# Reading a nanobody interface with Ras suppressor protein 1

The starting design is a 123-residue nanobody that lays all three CDR loops across the strands and neighbouring loops of its target, the leucine-rich repeat protein Ras suppressor protein 1 (UniProt Q01730).

Target sequence: SKSLKKLVEESREKNQPEVDMSDRGISSMLDVNGLFSLAHITQLVLSHNKLTTVPPNVAELKNLEVLNFFNNQIEELPTQISSLQKLKHLNLGMNRLNTLPRGFGSSRLLEVLELTYNNLNEHSLPGNFFYLTTLRALYLSDNDFEILPPDIGKLTKLQILSLRDNDLISLPKEIGELTQLKELHIQGNRLTVLPPELGNLDLTGQKQVFKAENNPWVTPIADQFQLGVSHVFEYIRSETYKYLYGRHMQANPEPPKKNNDKSKKISRKPLAAKNK

Starting nanobody: QGQLVESGGGLVQPGGSLRLSCADAGMYFDLFAMAWYRQAPGKERELVARITHEGRTRYADSVKGRFTISRDNAKSTLYLQMNSLKPEDTAMYYCAATLRTEPRDLPSEYDYWGQGTRVTVSA

The predicted pose of the binder on its target:
Amino acid sequence: SKSLKKLVEESREKNQPEVDMSDRGISSMLDVNGLFSLAHITQLVLSHNKLTTVPPNVAELKNLEVLNFFNNQIEELPTQISSLQKLKHLNLGMNRLNTLPRGFGSSRLLEVLELTYNNLNEHSLPGNFFYLTTLRALYLSDNDFEILPPDIGKLTKLQILSLRDNDLISLPKEIGELTQLKELHIQGNRLTVLPPELGNLDLTGQKQVFKAENNPWVTPIADQFQLGVSHVFEYIRSETYKYLYGRHMQANPEPPKKNNDKSKKISRKPLAAKNK
Amino acid sequence: QGQLVESGGGLVQPGGSLRLSCADAGMYFDLFAMAWYRQAPGKERELVARITHEGRTRYADSVKGRFTISRDNAKSTLYLQMNSLKPEDTAMYYCAATLRTEPRDLPSEYDYWGQGTRVTVSA
Repeated sequence: SKSLKKLVEESREKNQPEVDMSDRGISSMLDVNGLFSLAHITQLVLSHNKLTTVPPNVAELKNLEVLNFFNNQIEELPTQISSLQKLKHLNLGMNRLNTLPRGFGSSRLLEVLELTYNNLNEHSLPGNFFYLTTLRALYLSDNDFEILPPDIGKLTKLQILSLRDNDLISLPKEIGELTQLKELHIQGNRLTVLPPELGNLDLTGQKQVFKAENNPWVTPIADQFQLGVSHVFEYIRSETYKYLYGRHMQANPEPPKKNNDKSKKISRKPLAAKNK
Repeated sequence: QGQLVESGGGLVQPGGSLRLSCADAGMYFDLFAMAWYRQAPGKERELVARITHEGRTRYADSVKGRFTISRDNAKSTLYLQMNSLKPEDTAMYYCAATLRTEPRDLPSEYDYWGQGTRVTVSA
């Protein structure tokens, strides 16, 4: 493979818009000489490296449309990430994030946001997160969400929402405002009931996906899942279910217990101390 | 779940070429990472090539330089151009798709599969 120096030189000299530095053992973007001078690039891939931070200098790459940090050790992002106003695809999956920076929702063109396998929860989202109204795909699987904020309903262009393997105890009624949704993944949570408003969505057709297994569904819903997803949606649209749901929410039952130990998840383990 | 339909397989002489197509009628084809897998009789299904939703490609060593994966998002179609075919390339070829943004080589990382198209390269 080419050296990092060679990759940077070739991009500069040939005006190459796409730079792939994946799987190079990079511990700091600041160690890649000349990287931030490549103002012309539209794609930067740094997946499968050893990054623990992202420097504010990332904002100097003002033409980026694709920025990929998948499978690093990133613990925090600079506020300057949101100044990348041409960014359409941001991949931060398999990192160590427990928060997103203030102002994160200021990116005006973001279509795909990958946050799978981090340490995020509902308190990790900055106040303007739901201004990301251009999102078509939001991946929040393998995090620590217990609730999904009602403002999710503002992301009306979402086609894919993945919430697999969180700790969700409920879904907000505003999920029913996501009329463009084609894939909803909620398996592996602590959900007992579905909001009737979910019935407003068309998730039972041949081109749609609704995955909801491994949740402690109340018996009436569990029985419908055994018959098939179309039966679930017919049921939650019914007046019988709307009454059941209202009583369930009024009773405010204690949420089911968490049944997994996430302390051994790699993203929660301390970074190894450097040897002298 | 999308309907992935492969076509373009057939019988070809060594050194020949084929182009496989995989059509998807899904409204959000451009959000999938896609791959071609193949399975020869008695062997496990193996990755041939993959392409991310961003357009980045990877190839198995055995086909590198001879095969080209590409996608046309406007037509919701994935392609595999296969040149310099060898008898060892004889297999059933499958199209696969996933919502994972960084899939690797394991078939279990792909959520949607076609039924396959047969490629036979005569000995």

Residues are numbered sequentially along each chain, without an antibody numbering scheme. CDR1 lies against target Arg136, Ile160 and Glu183, CDR2 covers target Val45, Val66 and His89, and CDR3 stretches from target Asn68 to Val209. All structures here are models, and every verdict on binding is a prediction drawn from them, not a measurement.

Each variant edits the current lead, meaning the best nanobody so far, and is compared with it.

## 1. Tyr28Arg

In CDR1, Tyr28 rests against target Ile160, Lys182 and Glu183, and hydrogen-bonds to target Glu183 and the Lys207 backbone. Can you say whether Tyr28Arg raises predicted binding?

It doesn't; it lowers it sharply. The model finds no reliable placement for this variant, so its contacts are unknown. A positive charge may be unwelcome so near the target's lysines. The starting design remains the current lead.

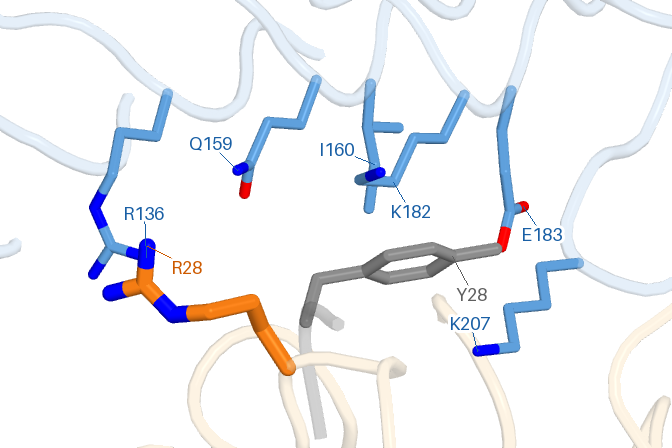
Tyr28Arg, with the old side chain gray, the new one orange, and target residues including Ile160, Lys182, Glu183 and Lys207 blue. Throughout, dashed lines are the polar contacts of just the one model drawn; only those that persist from model to model count as bonds in the text.

## 2. His53Phe + Thr101Gln

His53 in CDR2 touches and hydrogen-bonds to target His89, while Thr101 in CDR3 hydrogen-bonds to target Asn91 and Glu114. True or false: His53Phe + Thr101Gln is predicted to outperform the current lead?

False, it is predicted to underperform badly, and both edits are dropped. No dependable complex emerges. Phenylalanine cannot make histidine's hydrogen bond, and glutamine may be too long for threonine's place, but either edit could be responsible.

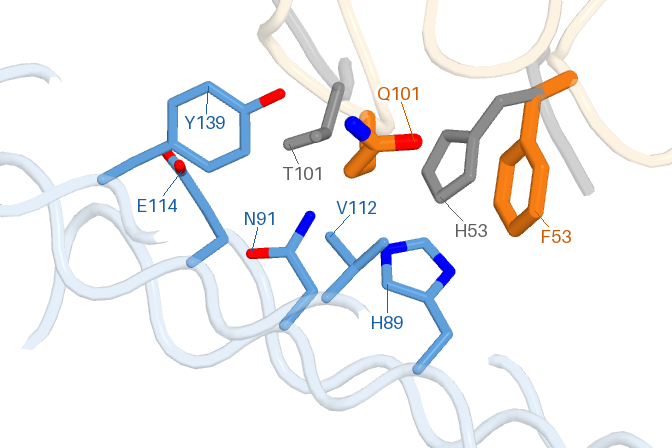
His53Phe + Thr101Gln beside target His89, Asn91, Val112, Glu114 and Tyr139.

## 3. His53Tyr + Arg104Glu

His53 pairs with target His89, whereas Arg104 in CDR3 only grazes target His48. Does His53Tyr + Arg104Glu weaken or strengthen the modelled association?

It strengthens it, and both edits enter the current lead. Tyr53 lies against target His89 and Val112, Glu104 brushes target Lys274, and binder Glu54 gains a hydrogen bond to target Asn68. Broader coverage by the larger ring is a plausible reason, though the charge reversal may also contribute.

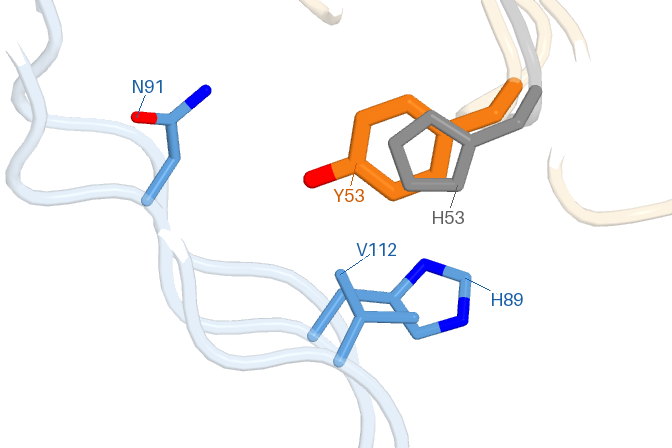
His53Tyr beside target His89, Asn91 and Val112.

## 4. Asp30Glu + Glu104Arg

Asp30 in CDR1 forms a salt bridge with target Arg136, and Glu104 lightly touches target Lys274. Does Asp30Glu + Glu104Arg improve predicted binding?

No, it makes it much worse, so neither edit is kept. The model cannot settle on a binding position. Glutamate's extra carbon may misalign the salt bridge, or arginine may be repelled by the target's lysine-rich tail. The starting design accommodates Arg104, which casts suspicion on Asp30Glu without isolating it.

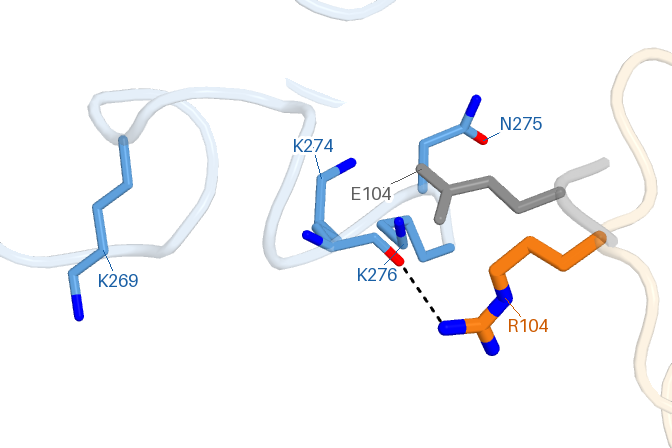
Glu104Arg near target Lys269, Lys274, Asn275 and Lys276.

## 5. Glu102Met

Glu102 in CDR3 hydrogen-bonds to target Asn68 and leans on target Phe70. Would swapping the current lead for the Glu102Met variant improve predicted binding?

No, it is a large setback, and Glu102 stays. There is no trustworthy structure to inspect. Methionine could in principle cover a phenyl ring, but it is a poor hydrogen-bond partner, so the loss of the carboxylate probably matters.

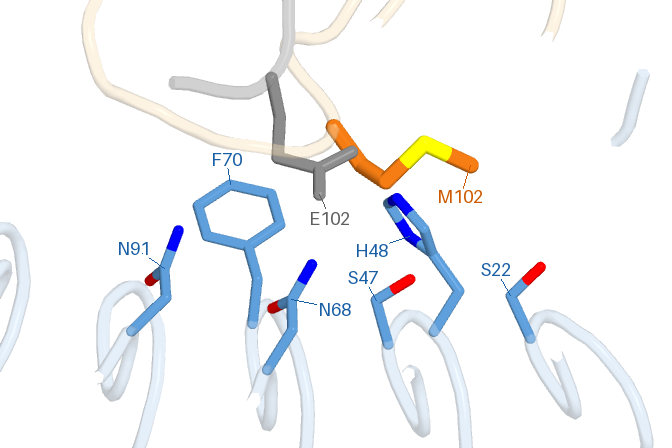
Glu102Met among target His48, Asn68, Phe70 and Asn91.

## 6. Tyr53Asn

The ring of Tyr53 in CDR2 covers target His89 and Val112. Can you say whether Tyr53Asn raises computed binding?

It doesn't; it probably lowers it, and Tyr53 is retained. Asn53 scarcely reaches either target residue. Contacts appear elsewhere, including binder Leu31 against target Ala137, but they seem not to make up for the missing ring.

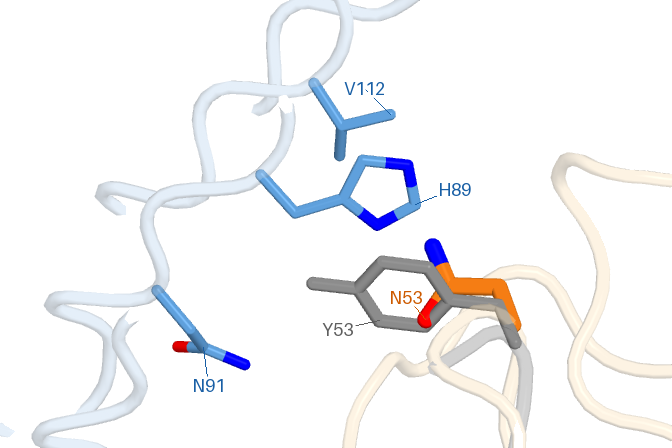
Tyr53Asn facing target His89, Asn91 and Val112.

## 7. Tyr28Asn

In the current lead, Tyr28 meets target Ile160, Lys182 and Glu183, with a hydrogen bond to that glutamate. True or false: Tyr28Asn is expected to outperform the current lead?

False, the two are expected to roughly tie, so Tyr28 stays. Asn28 keeps only the contact with target Lys182. Binder Leu31, Leu99 and Glu104 pick up target Ala137, His185 and Lys276 respectively, while binder Glu54 loses its bond to target Asn68. The ring appears dispensable, suggesting that arginine's trouble here comes from its charge or length.

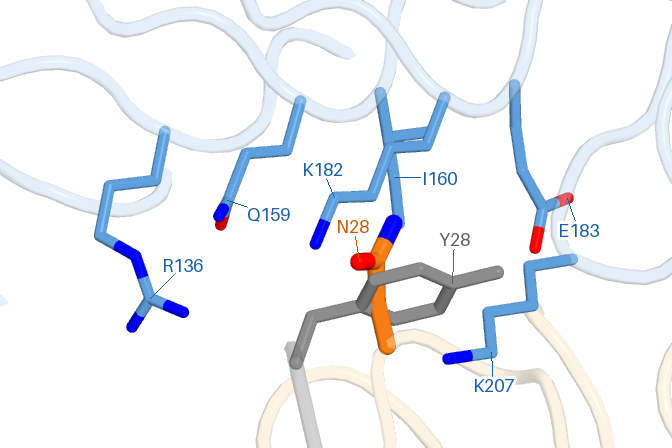
Tyr28Asn near target Ile160, Lys182, Glu183 and Lys207.

## 8. Leu99Tyr

Leu99 in CDR3 sits against target Ile160 and Glu183. Does Leu99Tyr improve predicted binding?

Yes, and this variant becomes the current lead. Tyr99 keeps both contacts, reaches target Tyr139 and His185, and hydrogen-bonds through its own backbone to that Tyr139. Binder Thr101 also settles against the same target ring. This partly polar patch may suit a hydroxyl-bearing residue better than leucine, and the loop may seat more closely.

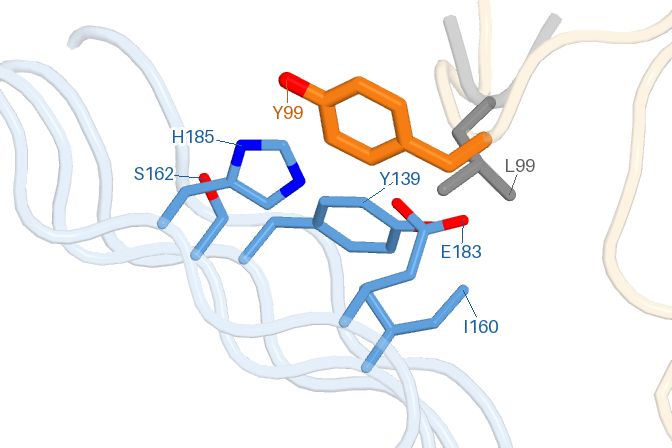
Leu99Tyr among target Tyr139, Ile160, Ser162, Glu183 and His185.

## 9. Leu31Tyr

Leu31 in CDR1 nestles among target Arg136, Gln159 and Ile160. Would swapping the current lead for the Leu31Tyr variant improve modelled binding?

No, it is a severe setback, and Leu31 is kept. The nanobody can no longer be placed with confidence. A likely explanation is that a space fitting leucine cannot take a longer, rigid ring.

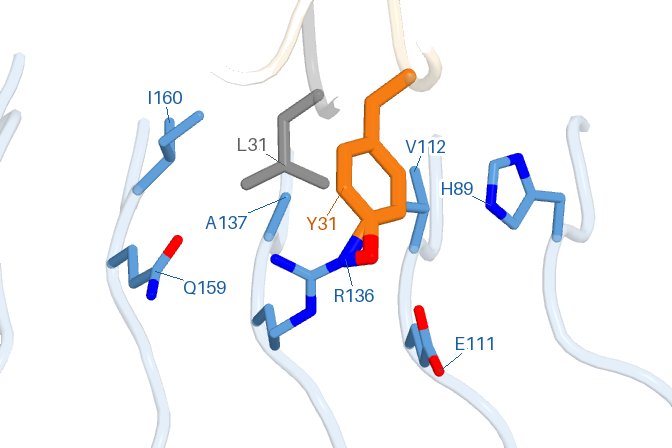
Leu31Tyr near target Arg136, Ala137, Gln159 and Ile160.

## 10. Phe32Val

Phe32 in CDR1 makes only glancing contact with target Glu183. Can you say whether Phe32Val raises predicted binding?

It doesn't; the prediction is flat, and the edit is not adopted. Val32 has no lasting target contact. The binder's framework gains backbone hydrogen bonds to target Gln206 and Lys207, while binder Tyr99 leaves target Ile160 and binder Glu104 loses a salt bridge to target Lys274. Neither hydrophobic side chain seems to offer the nearby carboxylate much.

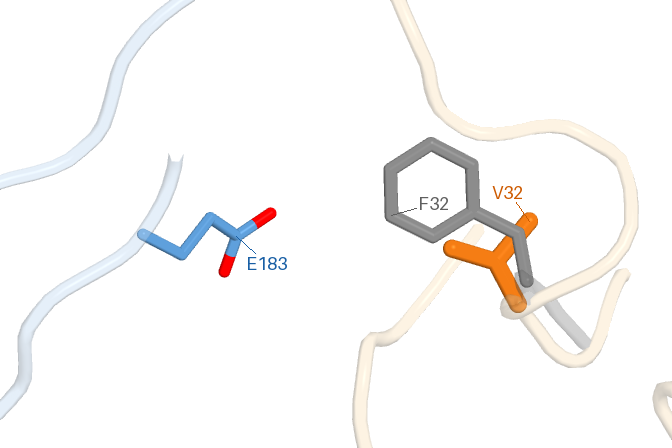
Phe32Val beside target Glu183.

## 11. Phe32His

Phe32 still sits at the edge of target Glu183. True or false: Phe32His is predicted to outperform the current lead?

True, it is, and His32 is carried forward. It hydrogen-bonds to target Glu183. Binder Gly2 also gains a backbone bond with target Gln206, while binder Glu54 loses its bond to target Asn68. The gain probably comes from giving the carboxylate a donor, which neither phenylalanine nor valine supplies.

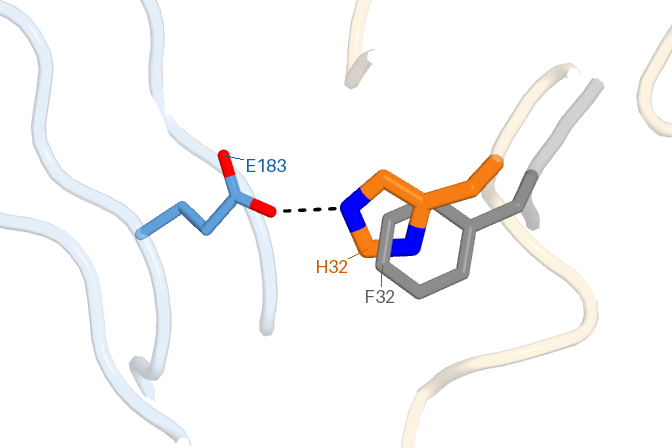
Phe32His beside target Glu183.

## 12. Glu54Tyr + Thr101Lys

Glu54 in CDR2 now only skims target Gln43, Val66, Asn68 and His89. Thr101 hydrogen-bonds to target Asn91 and Glu114 and touches target Tyr139. Does Glu54Tyr + Thr101Lys weaken or strengthen the computed association?

It weakens it greatly, and neither edit survives. Tyr54 covers target Gln43 and Val66 and bonds to target Asn68. Lys101 lies along target Val112 and Tyr139, bonding to the latter, but threonine's hydrogen bonds are gone and no salt bridge to target Glu114 replaces them. That loss may outweigh the new contacts, although the two edits cannot be judged separately.

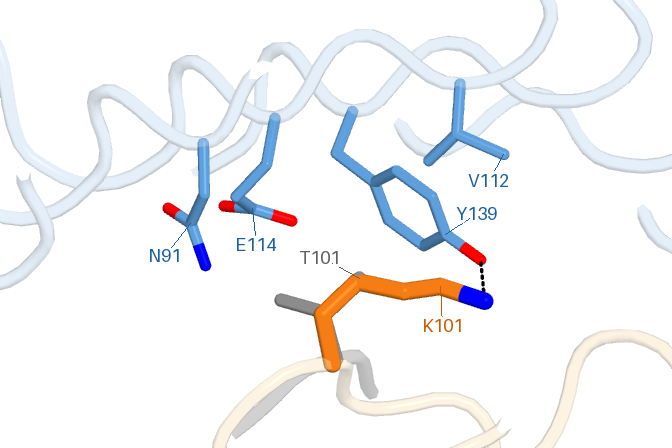
Thr101Lys among target Asn91, Val112, Glu114 and Tyr139.

## 13. Tyr112Ile

Tyr112 in CDR3 rests on target Val209. Does Tyr112Ile improve predicted binding?

No, it is roughly neutral, and the current lead stands. Ile112 makes no consistent target contact, binder Tyr99 loses its packing and backbone bond with target Tyr139, and binder Leu31 leaves target Gln159. Binder Gln1 may compensate by covering target Val209 and hydrogen-bonding to target Gln208 and Lys211.

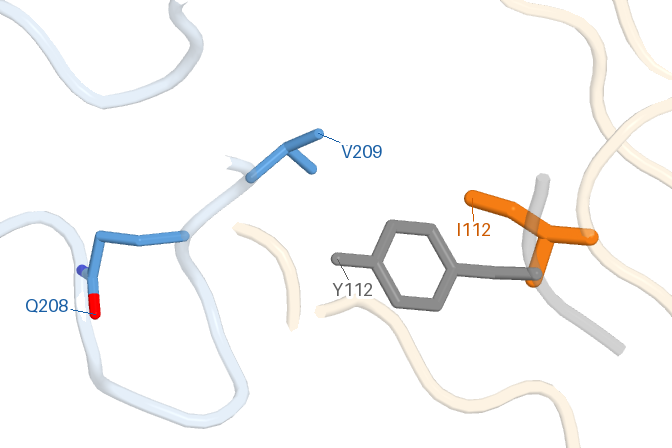
Tyr112Ile near target Gln208 and Val209.

## 14. Tyr99Ser + Tyr112Trp

Tyr99 now touches target Tyr139, Ile160, Ser162 and His185, and hydrogen-bonds to target Arg164 and, by its backbone, target Tyr139. Binder Tyr112 covers target Val209. Would swapping the current lead for Tyr99Ser + Tyr112Trp improve expected binding?

Yes, it is a slight improvement, and both edits are kept. Ser99 retains the backbone bond and the contact with target Ile160, and adds a hydrogen bond to target Glu183. Trp112 spans target Glu183 and Val209. Binder Glu54 regains its bond to target Asn68, while binder Gly2 loses its bond with target Gln206. Serine's hydroxyl and tryptophan's broad ring may together offset the lost packing, but their shares are unknown.

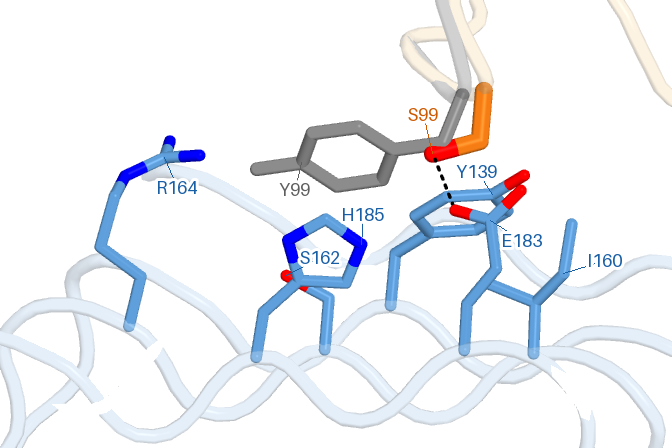
Tyr99Ser among target Tyr139, Ile160, Arg164, Glu183 and His185.

## What this target wants from a binder

The best design overall carries Phe32His + His53Tyr + Leu99Ser + Arg104Glu + Tyr112Trp. It is predicted to bind far better than the start, with a confidently modelled interface.

Final nanobody: QGQLVESGGGLVQPGGSLRLSCADAGMYFDLHAMAWYRQAPGKERELVARITYEGRTRYADSVKGRFTISRDNAKSTLYLQMNSLKPEDTAMYYCAATSRTEPEDLPSEYDWWGQGTRVTVSA

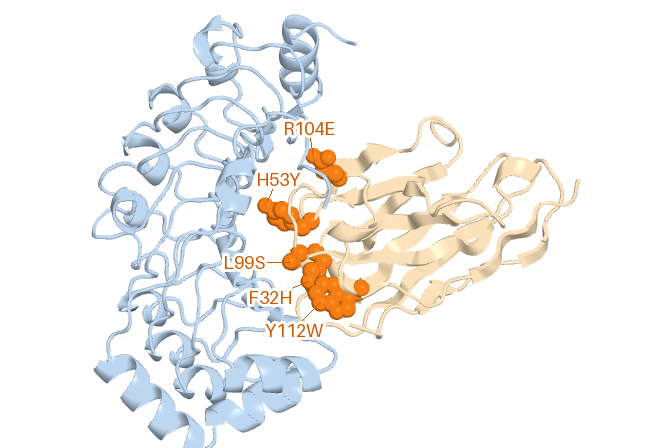
The whole final complex, with the target pale blue, the binder pale orange, and side chains that differ from the start as orange spheres.

In CDR1, the predictions favor a hydrogen-bond donor, His32, facing target Glu183, and a compact hydrophobe, Leu31, against target Ile160. They also support keeping Asp30 opposite target Arg136, though that evidence comes from paired edits. Binder position 28 accepts tyrosine or asparagine.

In CDR2, they lean toward tyrosine at 53, over target His89 and Val112. In CDR3, they favor keeping the small, polar Thr101 and acidic Glu102, which between them bond to target Asn68, Asn91 and Glu114. Binder position 99 does well with tyrosine, or with serine alongside Trp112. The separate value of Trp112 and Glu104 is unresolved.

The predictions argue against arginine at binder position 28, tyrosine at 31 and methionine at 102. Both variants that lengthen residue 101 also fare badly, each with a second edit. Overall, they favor matching the target's polar groups with side chains that fit the available space.